Client: My target is the putative MAK3 catalytic subunit of Entamoeba N-terminal acetyltransferase C: MSESIEIVPYTGEEQIGYIMDLMKRTLSEPYSIYTYRYFLKSWPHLCFFAKDKTTNKYVGCCIGKQSIQNNLQQGYLAMLSVEDNYRRKGIATLLSMKLFNTMIENKCDRIVLETEADNVSSLALYTKLGFVKEQFLNKYYMNGSDAYQLTLALNPNGVTKQLSLIIDEDK

My starting design is an 84-residue minibinder: NNIRNNPLMRFNFNVGDILSIMYLMVESLIEMIEESGDSEDTEEYEEMLEEVEELIEEIEEEGSLSDEQYEEIYELQMEVEESE

Co-folded model of the target and the binder:
């Protein structure tokens, strides 16, 4: 991991411009400011930056959500981005771990995310963090790409009971 | 280790999330109308507000969101954002 990278919390609406600029450079199609305002007004404590200490610039960001889903307190990784020239430095792992640890402190039962089904590096990252493929989502993205929904149980309540009763025989 | 999330995701959001985003658009449009006074921009903002409110009503009545409505909402979000 890079020693020059620091994970710092989002502190308020004045930082939304930095988030939008970063996401615009790294995502194929940007979200509106209203989508960012929704997440950041509702869950400001679930947004973190990766800051390069040598340049003092934000080079990565993650945004989460926490809600009740199916009678469970569920964390959701909504967005994660890292600048292209900062890739392969473990920054996505640092951002993810900070977010997930915060969700654990906030008593989430499970964490959910989606990623492209053919995104090998994303699947490898979250599998190493303990996520399992729980659902295949056909043509989930606007460009027609498929996705996997990945889930991490944080306590026994967060385990998918129907699947876990059947699949646990294989583990 | 590239975790660049490509393309615009359909959020794994329920209808409530989408409506919450649209309510923020309504708040913004109301402020824009109040700040614009009697300028020619006021009519444009009022038309956008009516469009957003009609979509909210459709979604609330249906209790669901179609792909066509999602695309329409996205385009409207960008239009209102450009007007801020």
């Amino acid at each position: 991991m890079s020693e020059s990278i620091e994970i710092v919390p989002y502190t308020g609406e004045e930082q939304i411009g930095y988030i939008m600029d970063l996401m615009k450079r790294t995502l194929s199609e940007p979200y509106s400011i209203y989508t960012y305002r929704y997440f950041l007004k509702s869950w400001p404590h679930l947004c973190f930056f990766a800051k390069d200490k040598t340049t003092n610039k934000y080079v990565g960001c993650c945004i989460g959500k926490q809600s009740i889903q199916n009678n469970l307190q569920q964390g959701y990784l909504a967005m994660l981005s890292v600048e292209d020239n900062y890739r392969r430095k473990g920054i996505a792992t640092l951002l993810s771990m900070k977010l997930f640890n915060t969700m654990i402190e906030n008593k989430c039962d499970r964490i959910v995310l989606e990623t492209e089904a053919d995104n090998v590096s994303s699947l490898a990252l979250y599998t190493k963090l303990g996520f399992v493929k729980e659902q295949f989502l056909n043509k989930y993205y606007m460009n027609g790409s498929d996705a996997y929904q990945l889930t991490l149980a944080l306590n026994p309540n967060g385990v998918t009971k129907q699947l876990s009763l059947i699949i646990d025989e294989d583990k | 280790n590239n975790i660049r999330n490509n393309p615009l995701m359909r959020f794994n959001f329920n209808v409530g999330d989408i409506l919450s985003i649209m309510y923020l658009m309504v708040e913004s449009l109301i402020e824009m109308i109040e700040e614009s006074g009697d300028s020619e921009d006021t009519e444009e903002y009022e038309e956008m507000l009516e469009e957003v409110e009609e979509l909210i009503e459709e979604i609330e009545e249906e209790g669901s969101l179609s792909d066509e409505q999602y695309e329409e909402i996205y385009e409207l979000q960008m239009e209102v954002e450009e007007s801020e």

Where does it sit?

Consultant: Binder helices 1 and 3 meet a tyrosine-rich stretch of the target running from Pro30 to Tyr38. The binder's N-terminal loop reaches toward target Tyr140, Tyr141 and Met142. All structures and outcomes here are computed predictions, untested by experiment. Each mutant is compared with the running best, and a swap carries forward only if it improves the prediction.

Client: Binder Leu8, in that loop, rests against target Tyr31 and Met142. Does the L8F mutant show enhanced affinity over the starting design?

Consultant: No, predicted affinity is comparable. Phe8 meets target Asn143 instead, the pose shifts, and binder Met9 loses its backbone hydrogen bond to target Tyr31. The larger ring seems merely to rearrange contacts.

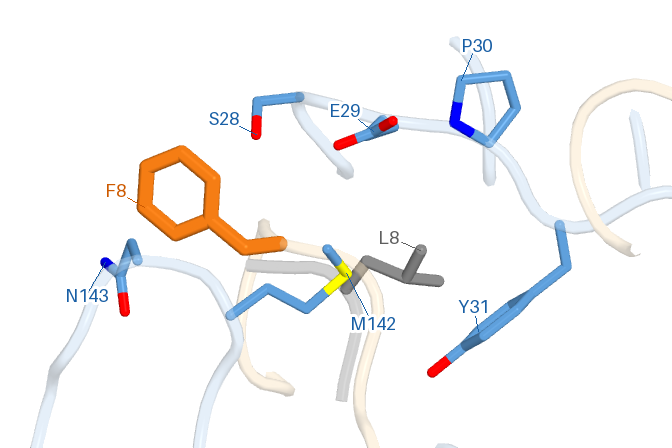
L8F, with the old side chain gray, the new one orange, and target residues including Tyr31, Met142 and Asn143 blue. In every panel, a dashed line is a polar contact in that particular model; the text follows the consensus of the predictions, so the two can differ.

Client: Binder Arg4, also in the loop, grazes target Asn119. Tell me whether R4H affects binding.

Consultant: It doesn't appear to in the model. His4 lies against target Leu80 and hydrogen-bonds to target Tyr126, but binder Asn12 leaves target Tyr76, possibly offsetting the gain.

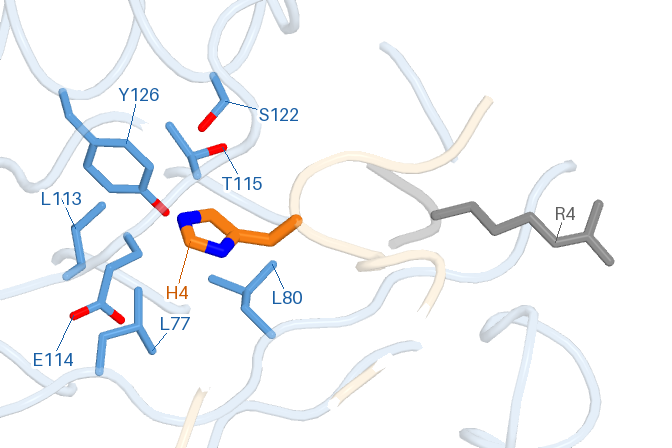
R4H near target Leu80 and Tyr126, with the old binder overlaid on the new pose.

Client: The binder's loop residue Asn6 just brushes target Ser28. Briefly: N6P and binding?

Consultant: No predicted effect. Pro6 only skims target Leu27, Leu80 and Glu116. Proline restricts the backbone, but apparently secures nothing useful here.

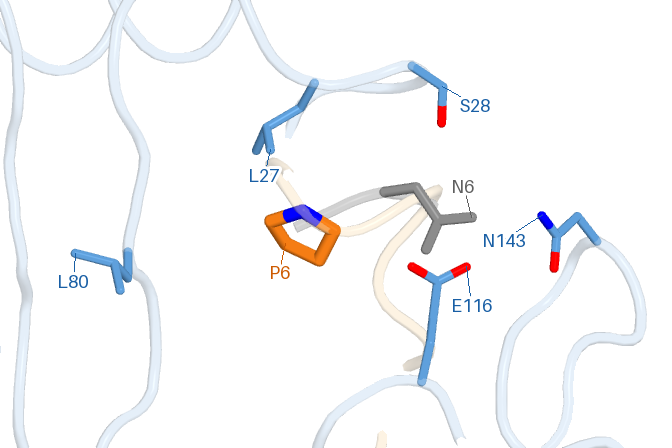
N6P beside target Leu27, Ser28, Leu80 and Glu116.

Client: Binder Glu71, in helix 3, scarcely reaches target Met142. Would E71D make a stronger or a weaker candidate?

Consultant: Neither; it is predicted to be equivalent. The shorter Asp71 keeps the charge and has no stable target contact. There is probably little to lose.

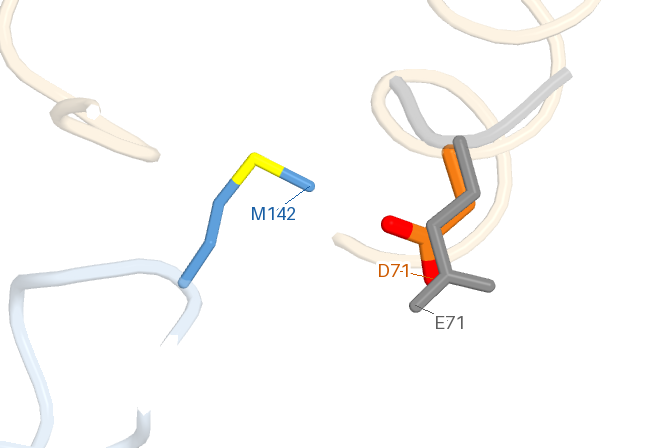
E71D with target Met142.

Client: Near the binder's N-terminus, Asn2 leans on target Arg87. Does N2L enhance affinity over the running best?

Consultant: No, computed affinity is comparable. Leu2 meets the same arginine, suggesting that this contact doesn't require an amide.

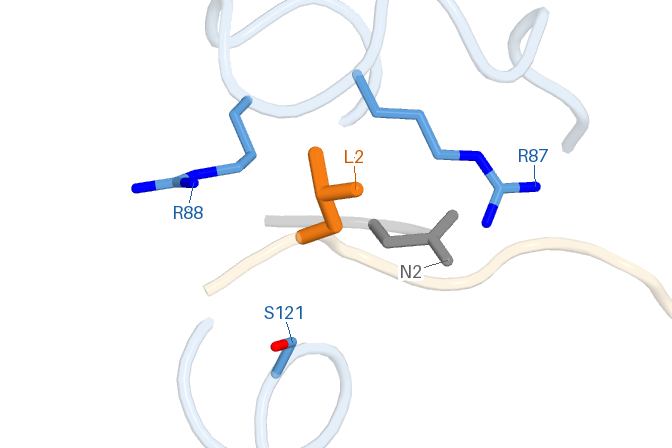
N2L near target Arg87, Arg88 and Ser121.

Client: Binder Asn1 has no lasting contact with the target. Tell me whether N1H affects binding.

Consultant: It isn't predicted to. His1 only grazes target Arg88, so the tip of the chain probably contributes little.

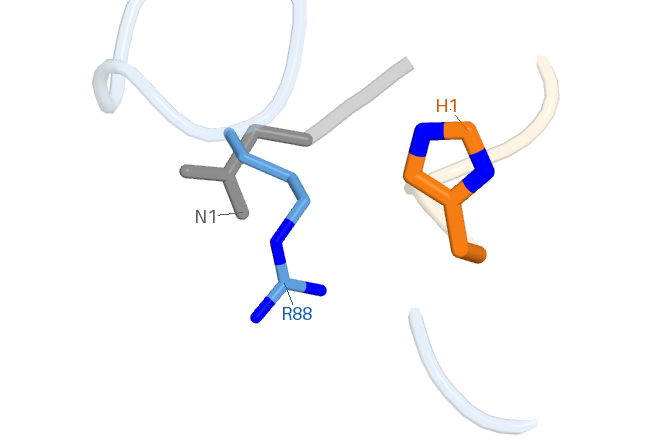
N1H and target Arg88, with the old binder superimposed on the new pose.

Client: Binder Ser28, in helix 1, sits against target Tyr34 and hydrogen-bonds to it. Briefly: S28P and binding?

Consultant: No effect is expected. Pro28 loses the hydrogen bond and most of the contact, and proline usually strains a helix. A new backbone hydrogen bond from binder Arg4 to target Asn119 might compensate, or the serine may simply matter little.

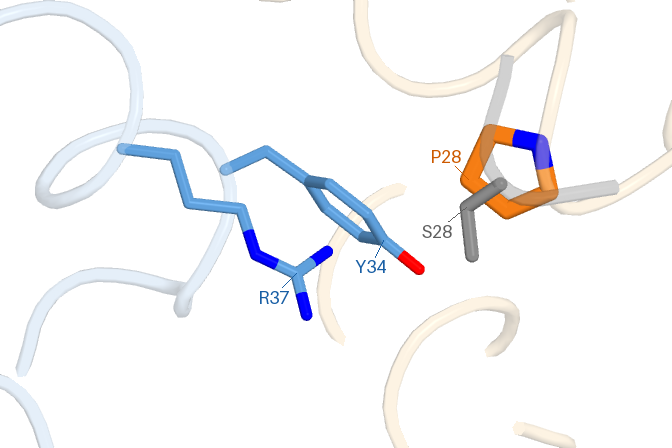
S28P beside target Tyr34 and Arg37.

Client: The binder's loop residue Arg10 lies against target Tyr140 and makes a backbone hydrogen bond to it. Would R10K be stronger or weaker?

Consultant: Neither, by prediction. Lys10 loses the bond but still rests on that tyrosine. Another long, positive side chain seems an adequate substitute.

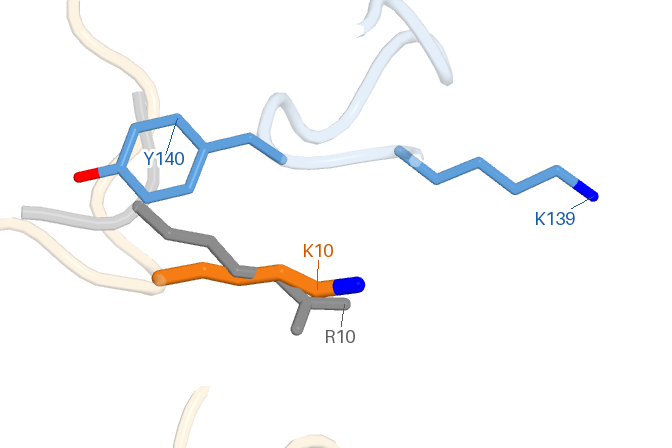
R10K with target Lys139 and Tyr140.

Client: Binder Leu24, in helix 1, contacts target Arg37 and Tyr38. Does L24M show enhanced affinity?

Consultant: No, modelled affinity is comparable. Flexible Met24 also reaches target Tyr34 and Lys41, but the pose shifts and binder Pro7, Leu8 and Asn12 lose contacts. Gains along the helix may be cancelled in the loop.

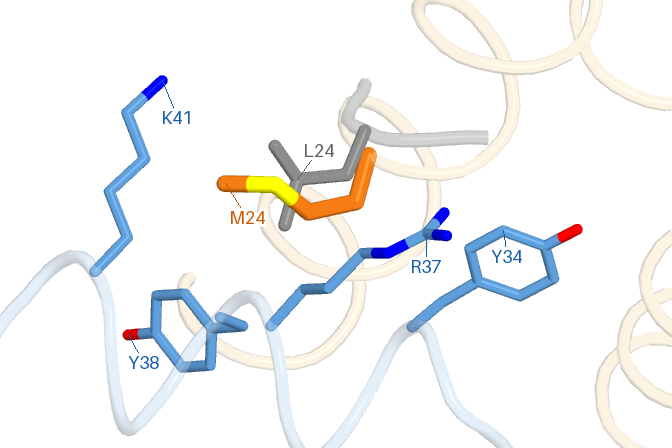
L24M among target Tyr34, Arg37, Tyr38 and Lys41.

Client: Binder Met78, in helix 3, touches target Ser32. Tell me whether M78F affects binding.

Consultant: It seems to: predicted binding improves, and this mutant becomes the running best. Phe78 keeps target Ser32 and adds Pro30 and Tyr31. A flat aromatic ring suits proline and tyrosine surfaces, which plausibly explains the gain. The pose also shifts, giving the binder's N-terminal loop different partners.

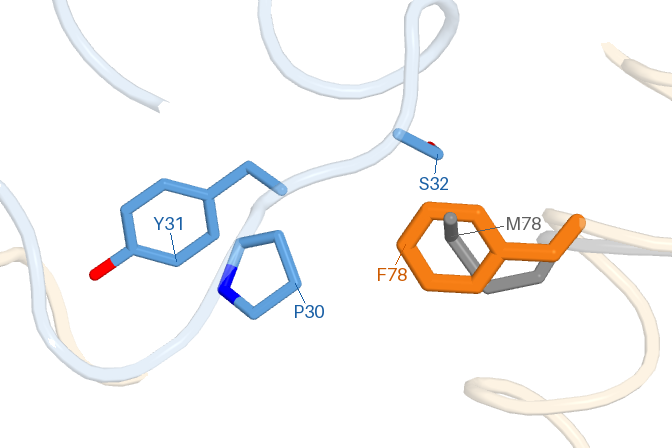
M78F against target Pro30, Tyr31 and Ser32.

Client: On that design, binder Ser20 in helix 1 rests on target Tyr38. Briefly: S20G and binding?

Consultant: No computed effect. Gly20 hardly reaches the ring, but neighbouring binder residues also cover it, which probably makes the serine dispensable.

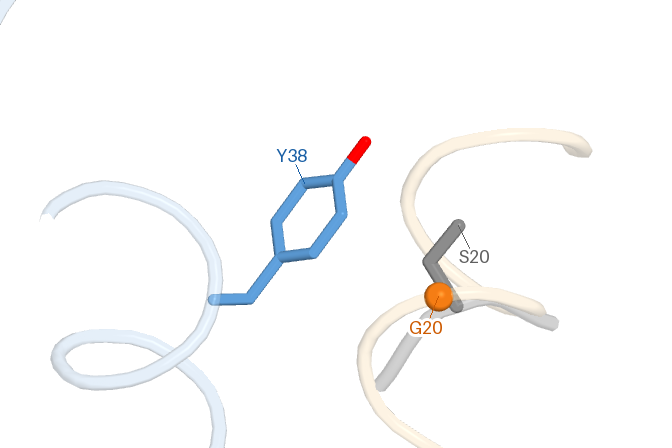
S20G beside target Tyr38.

Client: The binder's loop residue Ile3 has no consistent target partner. Would I3L make a stronger or a weaker candidate?

Consultant: Neither; it seems equivalent in the model. Leu3 finds no partner either, so the different branching probably goes unfelt.

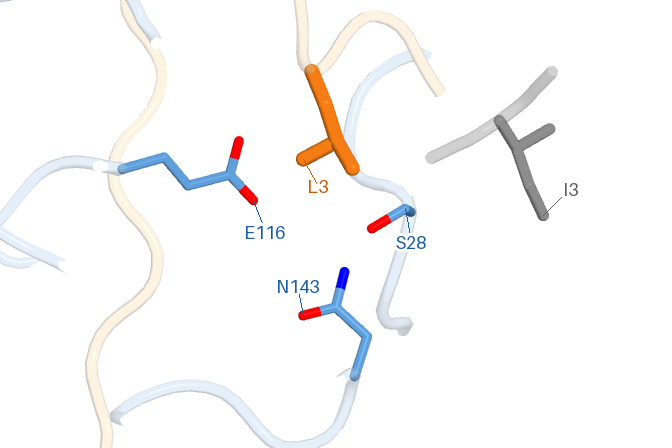
I3L near target Ser28, Glu116 and Asn143, with the old binder overlaid on the new pose.

Client: In the binder's loop, Phe11 now nestles among target Phe39, Tyr76, Ala78 and Met79, with backbone hydrogen bonds to target Tyr31 and Ala78. Does F11H enhance affinity?

Consultant: No, predicted affinity is comparable. The pose shifts and His11 holds no stable target contact. The contacts don't explain why such a loss is tolerated.

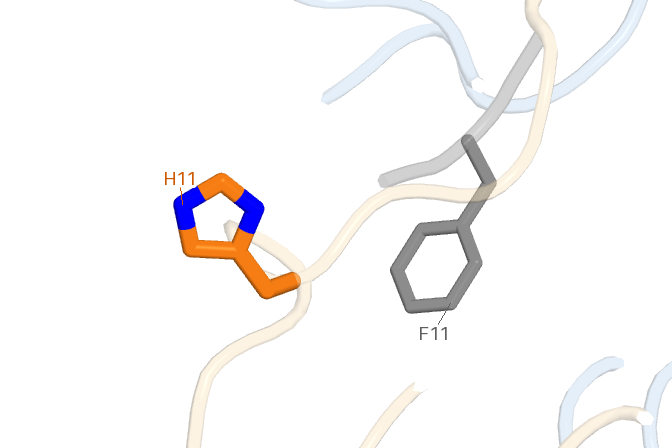
F11H, with the old binder overlaid on the new pose and no target residue close enough to draw.

Client: Binder Arg10 now forms a salt bridge with target Glu116, hydrogen-bonds to target Ser28 and Asn143, and touches target Tyr31 and Tyr141. Tell me whether R10H affects binding.

Consultant: It doesn't appear to, by prediction. His10 settles against target Tyr140 and Tyr141, with a backbone hydrogen bond to target Tyr76. Arginine, lysine and histidine all find tyrosines here, which may be sufficient.

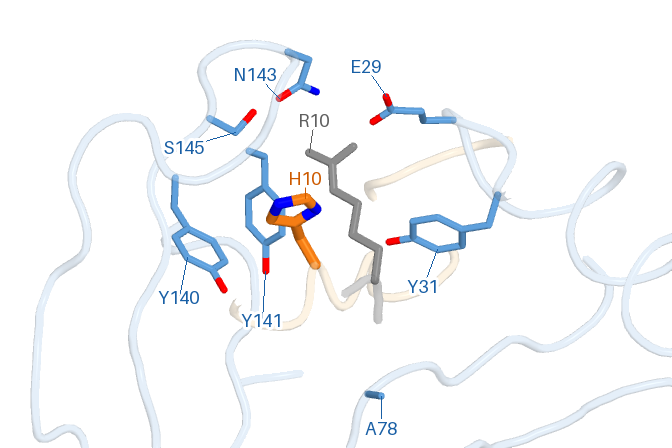
R10H among target residues including Tyr31, Tyr140 and Tyr141.

Client: Next door, binder Met9 sits among target Leu77, Met79, Leu80, Leu113, Thr115 and Tyr126, pairing backbones with Leu80. Briefly: M9R and binding?

Consultant: It improves predicted binding, so M9R+M78F becomes the running best. Arg9 itself only brushes target Tyr140. As the pose shifts, binder Asn5 and Pro7 gain target Met142, and binder Arg10 hydrogen-bonds to the backbone of target Tyr140, though some other contacts go. A charged side chain is poorly suited to methionine's largely hydrophobic site, so it may help indirectly by favoring another loop arrangement.

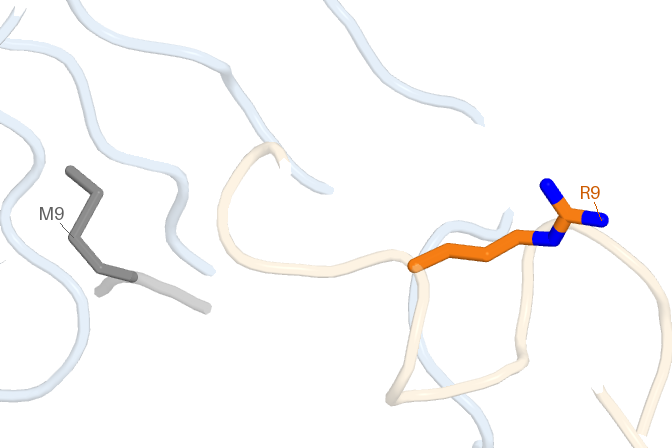
M9R, with the old binder superimposed on the new pose and no target residue near enough to show.

Client: Binder Glu81, in helix 3, touches target Ile33 and hydrogen-bonds to its backbone. Would E81W be stronger or weaker?

Consultant: Neither; the prediction is equivalent. Trp81 spreads over target Met20, Ser32, Ile33 and Tyr34, with a backbone hydrogen bond to Tyr34. The extra surface may only repay the loss of glutamate's hydrogen bond.

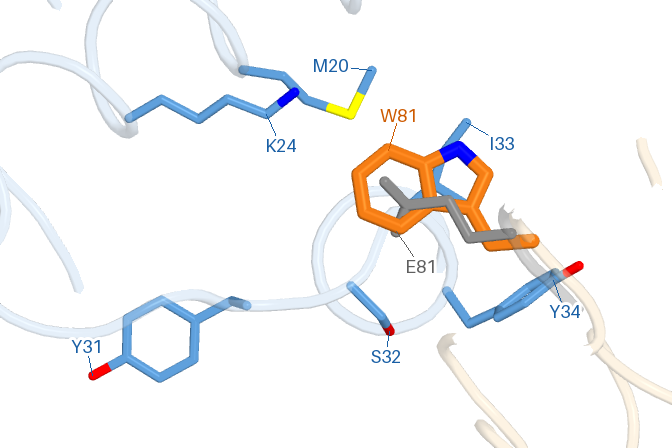
E81W with target residues including Met20, Ile33 and Tyr34.

Client: The binder's loop residue Phe13 lies against target Thr35, Tyr38 and Phe39. Does F13V show enhanced affinity over the running best?

Consultant: No, predicted affinity is diminished. Val13 has no lasting target contact, the pose shifts, and binder Asn5 and Pro7 leave target Met142. Valine is probably too short to reach the aromatic patch and hold the loop in place.

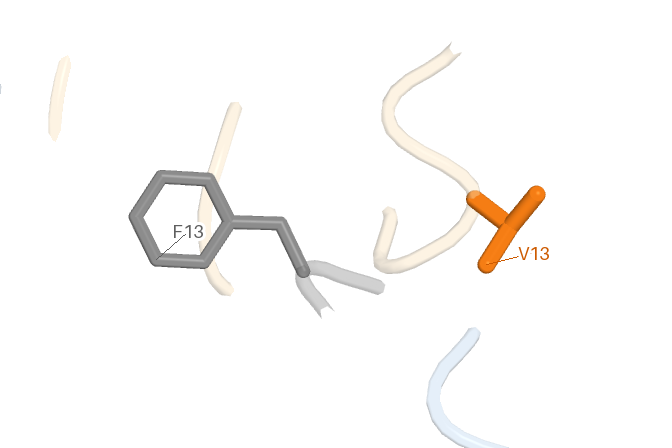
F13V, with the old binder overlaid on the new pose and no target residue within drawing range.

Client: Binder Ile21, in helix 1, fits against target Tyr34, Thr35 and Tyr38. Tell me whether I21A affects binding.

Consultant: It seems to: predicted binding weakens greatly. Ala21 keeps only target Tyr34, the pose shifts, and binder Pro7 loses target Glu29, Tyr31 and Met142. Isoleucine's bulk likely fills the space between target Tyr34 and Tyr38, and new contacts from helix 3 apparently cannot replace it.

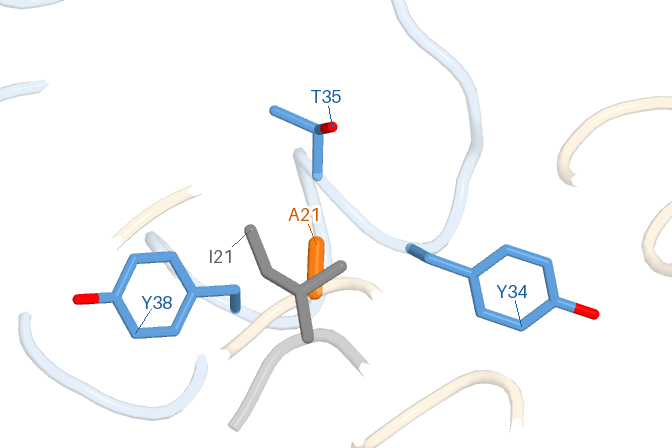
I21A against target Tyr34, Thr35 and Tyr38.

Client: Which design is best overall?

Consultant: M9R+M78F, which is predicted to bind far better than the start and has a confidently modelled interface: NNIRNNPLRRFNFNVGDILSIMYLMVESLIEMIEESGDSEDTEEYEEMLEEVEELIEEIEEEGSLSDEQYEEIYELQFEVEESE

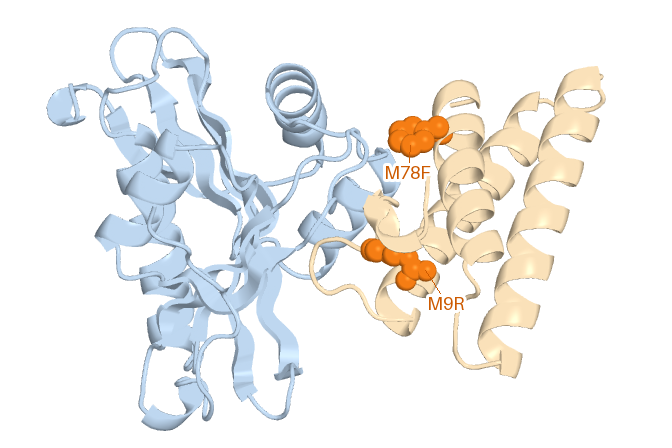
The final complex, with the target pale blue, the binder pale orange, and binder Arg9 and Phe78 as orange spheres.

Client: So what does this target want from a binder?

Consultant: The predictions favor substantial hydrophobic side chains against the target's Pro30 to Phe39 stretch. That means a bulky aliphatic residue like isoleucine at binder position 21, an aromatic ring at 13 reaching target Tyr38 and Phe39, and another at 78 covering target Pro30 and Tyr31.

Polar contacts border that core in the model: binder Asp17, Glu84 and Arg10 form salt bridges with target Lys65, Arg37 and Glu29, respectively, although no mutant isolates the value of those bridges. At binder position 9, the predictions favor arginine over methionine, probably through its effect on the loop.

They argue against shrinking binder Ile21 or Phe13, and show no benefit from the swaps tried at the extreme N-terminus. Also avoid judging a swap by its own contacts alone: binder Met24 and Trp81 touch more of the target with no predicted gain, while Arg9 touches less and improves the prediction.